# A helical minibinder for the bacterial ATP synthase epsilon chain

A proline, set in a short loop between two strands, marked this site on the epsilon chain of bacterial ATP synthase. Beside it lay a sheet surface of threonines and aliphatic residues, bordered by charged side chains and a helix.

Target sequence: MISEFKLEITTPTGRVYSKAVDMVTLPGREGEMGILPQHAPLIALLGDGEIVARRGDQEDRLLVTGGCVEITPERVAVITVFATPEDAIDADKAQAARARAEARLKENISPEEVALVQASLTHSLAQLKIKRRPPQR

Starting binder, 65 residues: QRKKSVDEDIIFLRRLIFLFKKRQKKVKKKAKKKGDSKEEEEEGKYIKELLERLEKILKKLEKKQ

Predicted starting complex, target first:
Amino acid sequence: MISEFKLEITTPTGRVYSKAVDMVTLPGREGEMGILPQHAPLIALLGDGEIVARRGDQEDRLLVTGGCVEITPERVAVITVFATPEDAIDADKAQAARARAEARLKENISPEEVALVQASLTHSLAQLKIKRRPPQR
Amino acid sequence: QRKKSVDEDIIFLRRLIFLFKKRQKKVKKKAKKKGDSKEEEEEGKYIKELLERLEKILKKLEKKQ
Repeated sequence: MISEFKLEITTPTGRVYSKAVDMVTLPGREGEMGILPQHAPLIALLGDGEIVARRGDQEDRLLVTGGCVEITPERVAVITVFATPEDAIDADKAQAARARAEARLKENISPEEVALVQASLTHSLAQLKIKRRPPQR
Repeated sequence: QRKKSVDEDIIFLRRLIFLFKKRQKKVKKKAKKKGDSKEEEEEGKYIKELLERLEKILKKLEKKQ
């Protein structure tokens, strides 16, 4: 009997998250998706937003910008270019990434590269918004 | 979004695969410099598995064209 599944979130620079969880909420391209154990196989594309992973009373939140997800009954694999645990956001690094993305957009970059740089900008801005928001009580 | 979203998603996935292939090359290069590093070998295997998964997803999306 399986009451959990493995959630893995991976980017080209490394594995960002790998834990057994009992639920995950994903920002699907067509809307928010809630995934429970033993979900039928599904492949979906991700938009931009938060991944919320739960195991009992523990909750982990991560920002994701684009990508895809493969869902099986025992495993959820998120594969994306930009994913950052919210408790690991570094405002200085996010501001530097924002500045680099803005500078890249001013250059004559190919249309193929624009989508990646725009996603980088979106991701850095989302990180900065979270750091500016006061904690909710 | 329907047909346009699928085309944009295919382009994004191809770029994602490109980035993972670049990472794979860097890991192989580090392994040669350090010799038979177990840590670099494990990373290389992991990236290979991710690339296989991404290629499978891309093929499924392309068949919907």

All structures and binding outcomes here were computational predictions, not measurements, and experiments might tell a different story.

On the binder's first helix, D9 formed a salt bridge with target R29, L16 lay against target I79, T80 and V81, and L19, F20 and R23 gathered around the target proline, P12. On the second helix, Y46 hydrogen-bonded to target T10, R53 paired with target E70, and L54 and I57 met target I79 and I43, respectively. Each design was made from, and compared with, the best one so far, called the reference. Swap positions always refer to the binder.

Design 1. With F to T at position 20 and L to F at position 54, the design scored below the reference. F20 had covered target T10, T11, P12 and I79, while L54 also touched I79. The model could not place the variant reliably. Threonine may have left the patch underfilled, or the new ring may have crowded it, but the swaps were not tested apart.

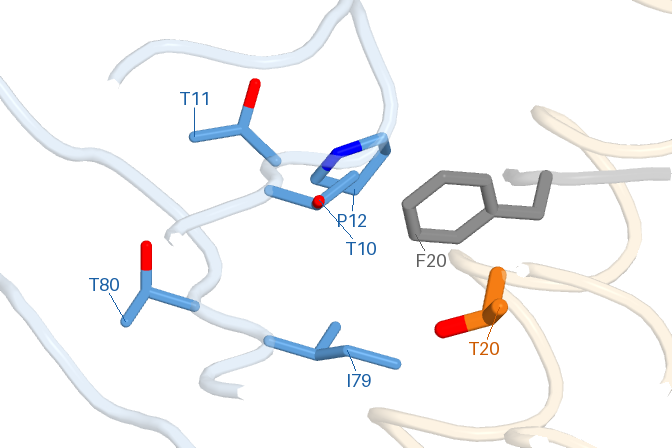
F to T at position 20 beside target T10, T11, P12 and I79, with the old side chain gray, the new one orange and target residues blue. Each close-up shows one of several predicted models, with close polar atoms joined by dashes; the description keeps to bonds found in a majority of the models.

Design 2. R to W at position 53 and L to H at position 54 sent computed binding down. Both original residues had rested on target I79, and R53 had also paired with target E70. No dependable pose emerged, but tryptophan cannot form that salt bridge, and histidine is a more polar neighbour for an isoleucine than leucine is.

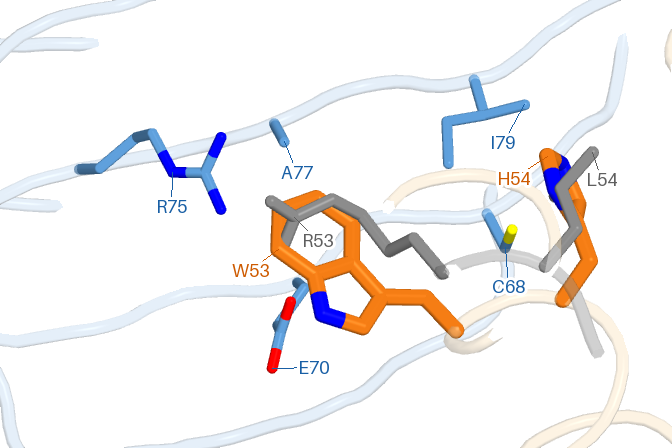
R to W at position 53 and L to H at position 54, near target E70, R75 and I79.

Design 3. Combining R to H at position 23 with Y to E at position 46 gave a design that underperformed in silico. R23 had touched target P12, and Y46 had lain against target T10 and R15. Histidine might have covered the proline less well, or an acidic residue might have suited this edge poorly, but the bound arrangement was too uncertain to show either.

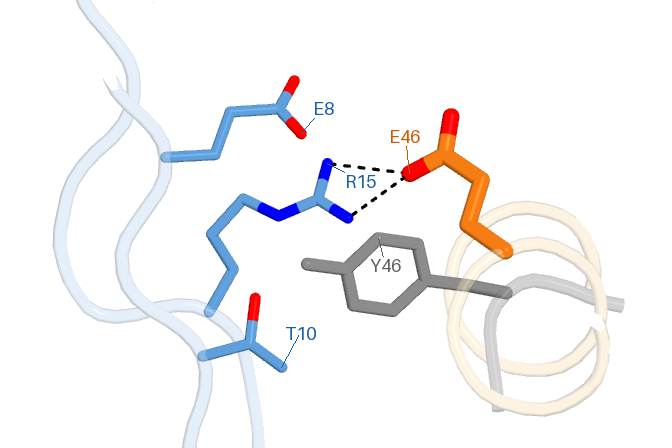
Y to E at position 46, with target E8, T10 and R15.

Design 4. F to W at position 12 and R to H at position 15 left computed binding about level. The larger ring kept target G66 and traded G67 for V81. H15 met target L116, giving up the arginine's hydrogen bond to the backbone of target E112. Elsewhere, binder R23 gained a hydrogen bond to the backbone of target P12, and binder L19 lost target L116. Gains and losses plausibly cancelled, and the reference was retained.

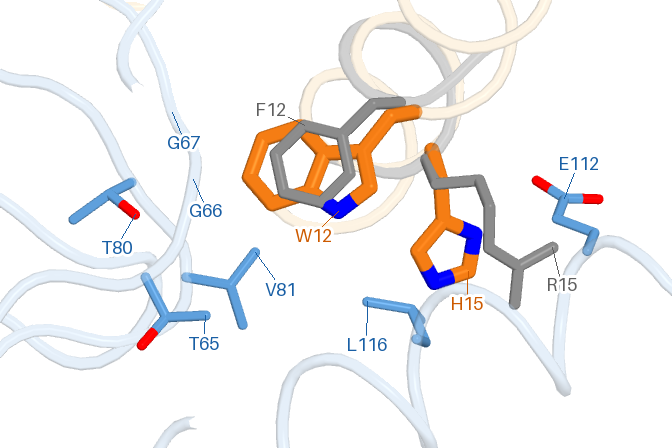
F to W at position 12 and R to H at position 15, among target G66, G67, V81, E112 and L116.

Design 5. After S to Y at position 5 and F to Q at position 20, the design was less likely to bind, by the model. S5 had only grazed target R29, whereas F20 had sat between target P12 and I79. The new contacts could not be trusted. As in design 1, a polar residue had replaced the ring, suggesting a need for an aromatic surface there, though neither design isolated that swap.

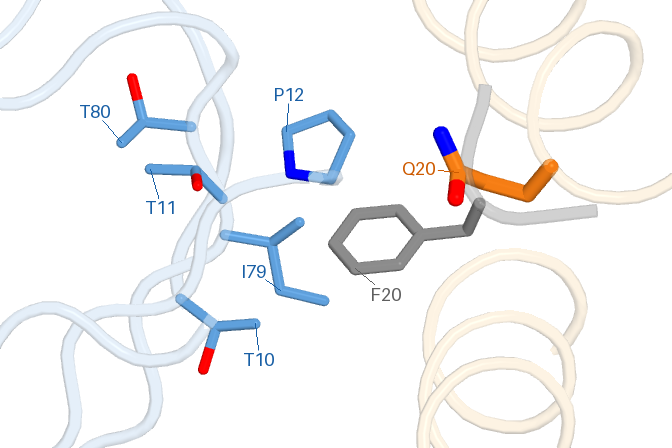
F to Q at position 20, facing target T10, T11, P12, I79 and T80.

Design 6. R to N at position 15 and Y to N at position 46 scored on a par with the reference and were not kept. N15 merely brushed target E112, A115 and L116, N46 found no lasting partner, and binder R53 slipped off target I79. The original hydrogen bonds to target E112 and T10 thus disappeared at little cost, which implied that neither was essential.

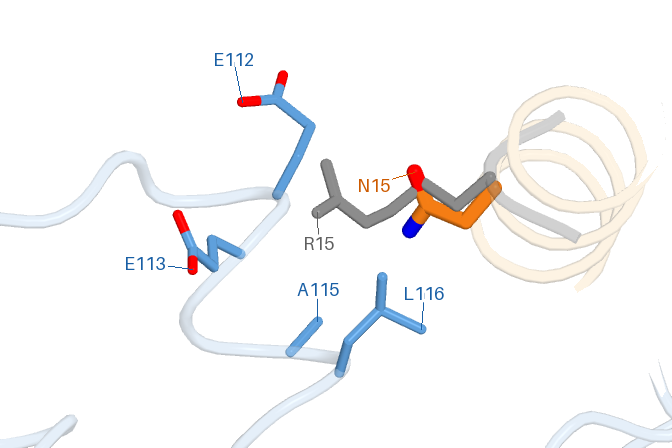
R to N at position 15, opposite target E112, A115 and L116.

Design 7. With L to I at position 19 and Y to I at position 46, computed binding was essentially unchanged, and the reference stood. I19 held target V81 and L116 but lost P12, and I46 scarcely reached target T10 and R15. Binder L16 also lost target I79 and T80, and binder F20 lost target T10. The contacts did not explain why this thinner packing was tolerated.

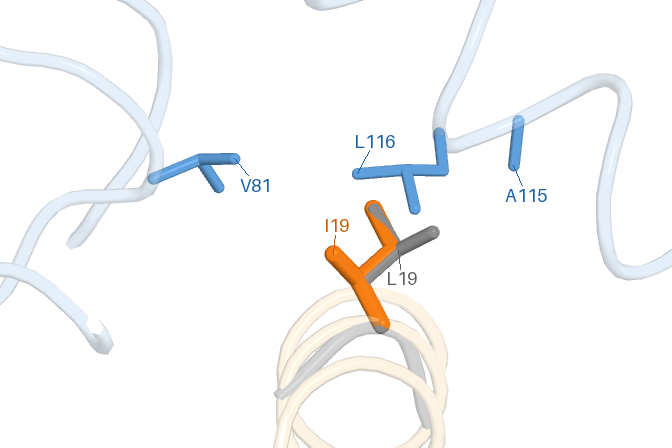
L to I at position 19 by target V81, A115 and L116, with the old binder laid onto the new pose.

Design 8. L to F at position 16, Y to L at position 46 and L to F at position 50 made the modelled interface deteriorate. L16 had fitted against target I79, T80 and V81, and L50 against target T10. The variant had no convincing placement. Since position 46 had tolerated asparagine and isoleucine, crowding by the new rigid rings seemed the likelier cause.

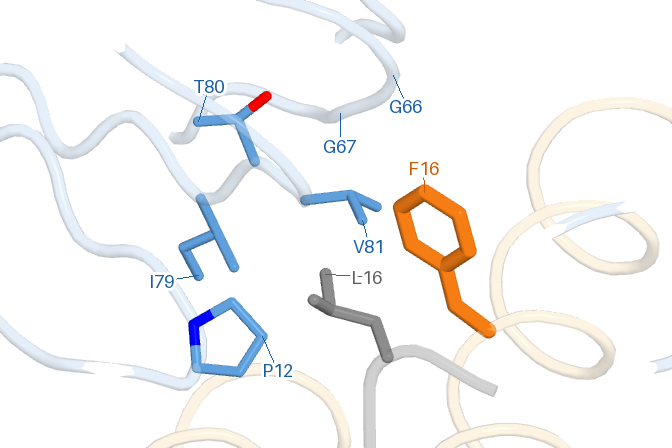
L to F at position 16, with target G67, I79, T80 and V81.

Design 9. The swaps Y to L at position 46, I to S at position 57 and L to E at position 61 scored below the reference. Y46 had bonded to target T10, I57 had covered target I43, and L61 had skimmed target L45. The pose was left unresolved, but serine and glutamate would probably be poor partners for those two hydrophobic target residues.

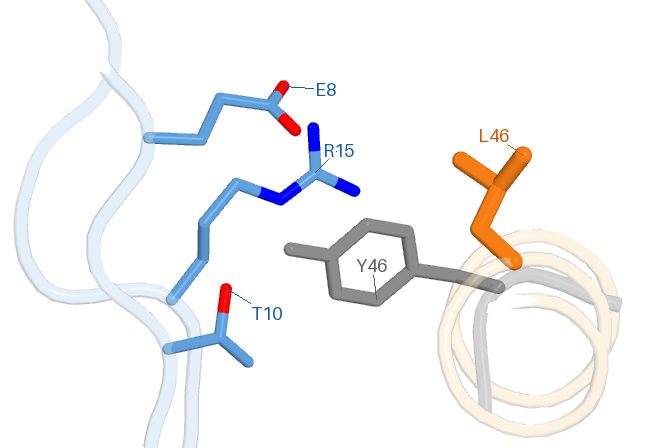
Y to L at position 46 near target E8, T10 and R15, with the variant laid onto the earlier design's pose.

Design 10. With E to S at position 8, L to M at position 13 and Y to H at position 46, computed binding went up, and this became the reference. The flexible M13 settled against target C68, which leucine had hardly reached. H46 hydrogen-bonded to target R15 in place of T10, while position 8 still lacked a steady partner. Binder I11 and L61 gained target E112 and L45, respectively, as binder F12 and K60 lost target G67 and I43. A closer fit at the cysteine may have helped, but no swap could be credited alone.

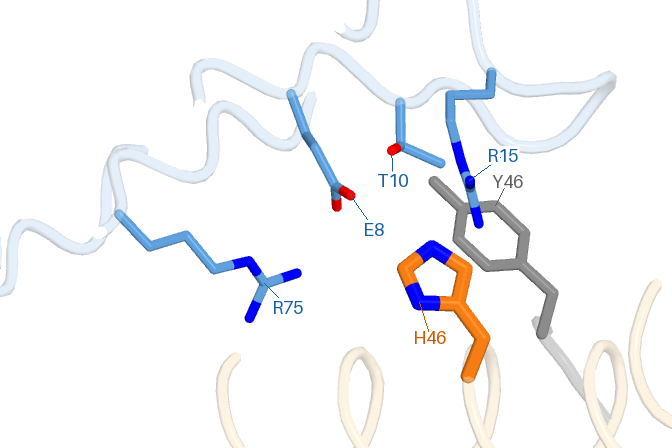
Y to H at position 46, alongside target E8, T10, R15 and R75.

Design 11. A design carrying R to Y at position 23 and E to L at position 43 outperformed the reference in silico and replaced it. R23 had by then been only marginally in touch with target P12, whereas Y23 lay against target P12, F82 and L116. L43 reached target T13, where glutamate had made no stable contact. Uncharged surfaces apparently suited the proline loop. The pose also shifted, moving binder F12 from target G66 and V81 to R29 and L45, so the benefit may not have been purely local.

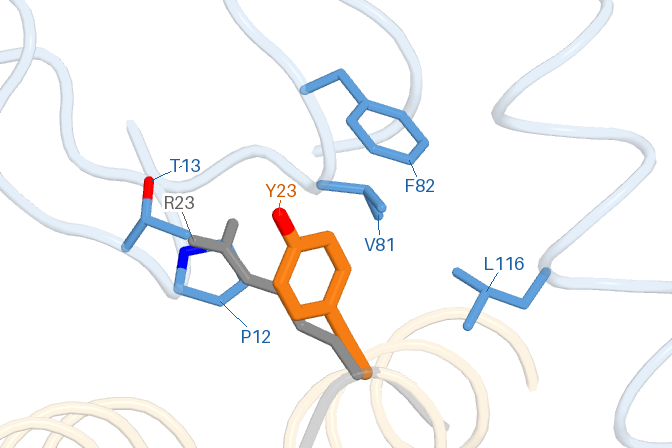
R to Y at position 23 near target P12, F82 and L116, with the old binder laid onto the new pose.

Design 12. After F to A at position 12 and K to Y at position 22, the modelled interface improved, and both swaps were carried forward. Alanine lost target G67 but still touched R29 and L45, suggesting that the ring was dispensable. Y22 kept the lysine's contacts with target E112 and L116 and added packing and a hydrogen bond at target E113. Meanwhile, the salt bridge to target E70 passed from binder R53 to K60, and binder L16 gained target C68.

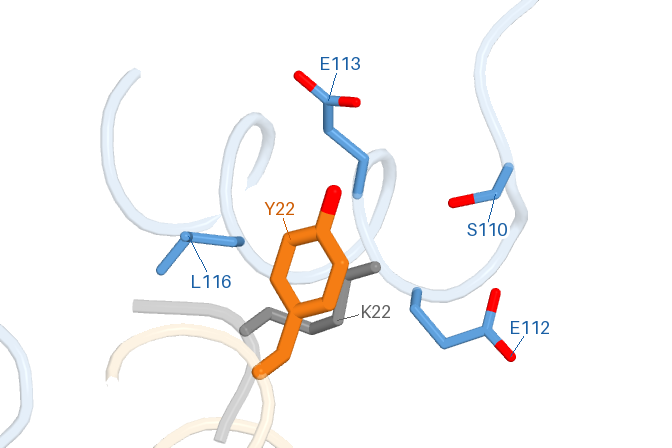
K to Y at position 22, against target E112, E113 and L116.

Design 13. R to L at position 53 and I to V at position 57 scored far below the reference. L53 kept target I79 and removed a positive charge near target R75, while the shorter V57 kept target I43 but lost E70. These modest changes did not account for so large a drop. Arginine may have offered useful charge near target E70 even without a salt bridge.

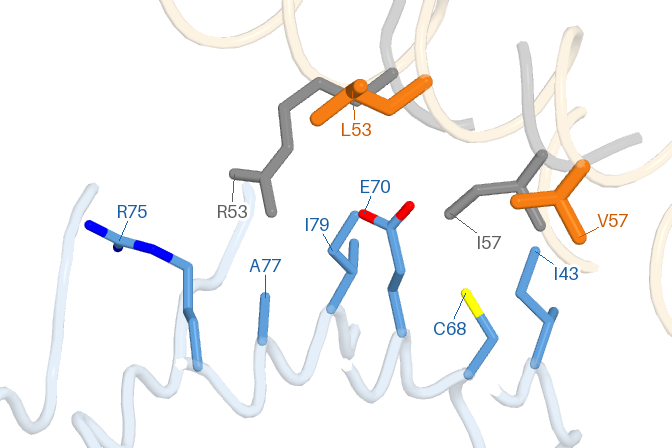
I to V at position 57 and R to L at position 53, with target I43, E70, R75 and I79.

Design 14. With S to E at position 5, K to F at position 26 and L to D at position 43, computed binding went down. Serine's hydrogen bond to target E30 gave way to a meeting of negative charges. F26 lost the lysine's faint touch on target E113 and L116, and D43 lost target T13. Repulsion and reduced packing were both plausible causes.

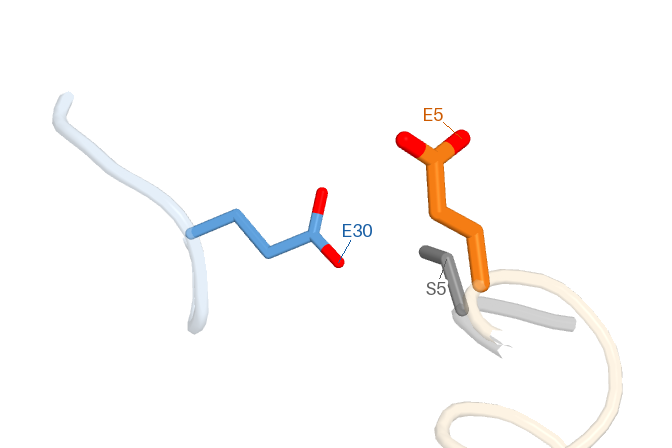
S to E at position 5, next to target E30.

Design 15. Y to F at position 23 and K to R at position 26 made the design about as likely to bind as the reference, by the model, and were not adopted. F23 retained target P12 and L116 and exchanged T13 for V81, while R26 had no persistent contact. The ring at position 23 therefore seemed to matter more than its hydroxyl.

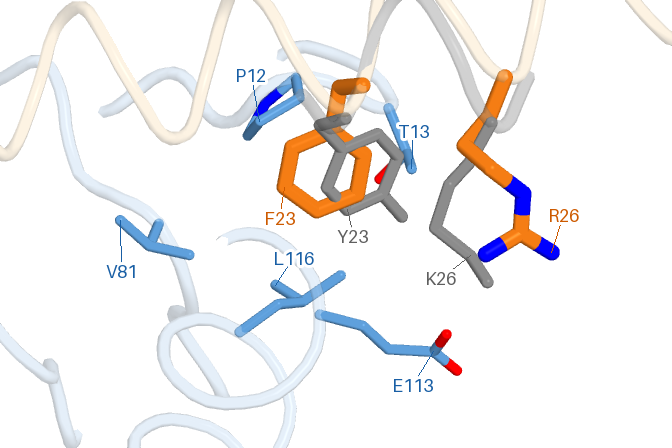
Y to F at position 23 and K to R at position 26, with target P12, T13, V81, E113 and L116.

Design 16. F to Y at position 20, Y to L at position 22 and K to I at position 60 scored above the reference and were kept. Y20 preserved the ring's contacts with target P12, I79, T80 and V81, added T11, and hydrogen-bonded to the T80 backbone. L22 stayed on target E112 and L116 but lost E113, and I60 stayed on target I43 without the bridge to E70. Binder K25 gained a salt bridge to target E112. The backbone bond may have helped outweigh the lost polar contacts, although its share was not isolated.

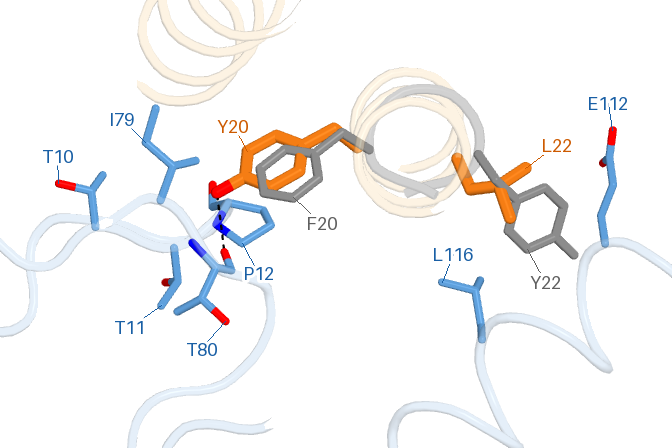
F to Y at position 20 and Y to L at position 22, with target T11, P12, I79, T80, E112 and L116.

Design 16 was the best overall. It scored far above the starting binder, and its interface was predicted with confidence.

Final binder: QRKKSVDSDIIAMRRLIFLYKLYQKKVKKKAKKKGDSKEEEELGKHIKELLERLEKILKILEKKQ

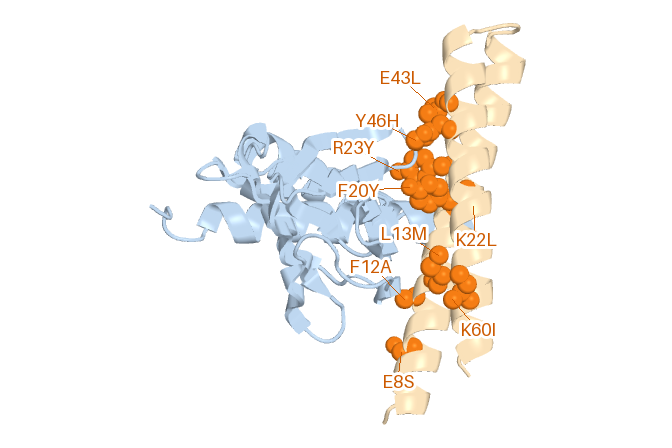
The whole final complex, with the target pale blue, the binder pale orange and side chains that differ from the start as orange spheres.

The predictions favored a largely nonpolar binder face around target P12 and the adjoining sheet. Aromatic rings suited positions 20 and 23, with tyrosine at 20 also able to bond to the target backbone. M13, L16, L50, L54, I57 and I60 covered the sheet, L43 and I47 met the proline loop, and L19 and L22 reached the target helix. Alanine sufficed at position 12, and positions 15 and 46 tolerated some variety. At the rim, the best model placed small hydrogen-bonding residues at 5 and 8, and paired binder D9, K25 and R53 with target R29, E112 and E70, respectively.

Because swaps always came in groups, the cautions remained inferences. The predictions argued against polar, nonaromatic residues at 20, rings in place of the leucines at 16, 50 and 54, acidic residues at 5 and 43, and giving up the arginine at 53 or the full length of isoleucine at 57.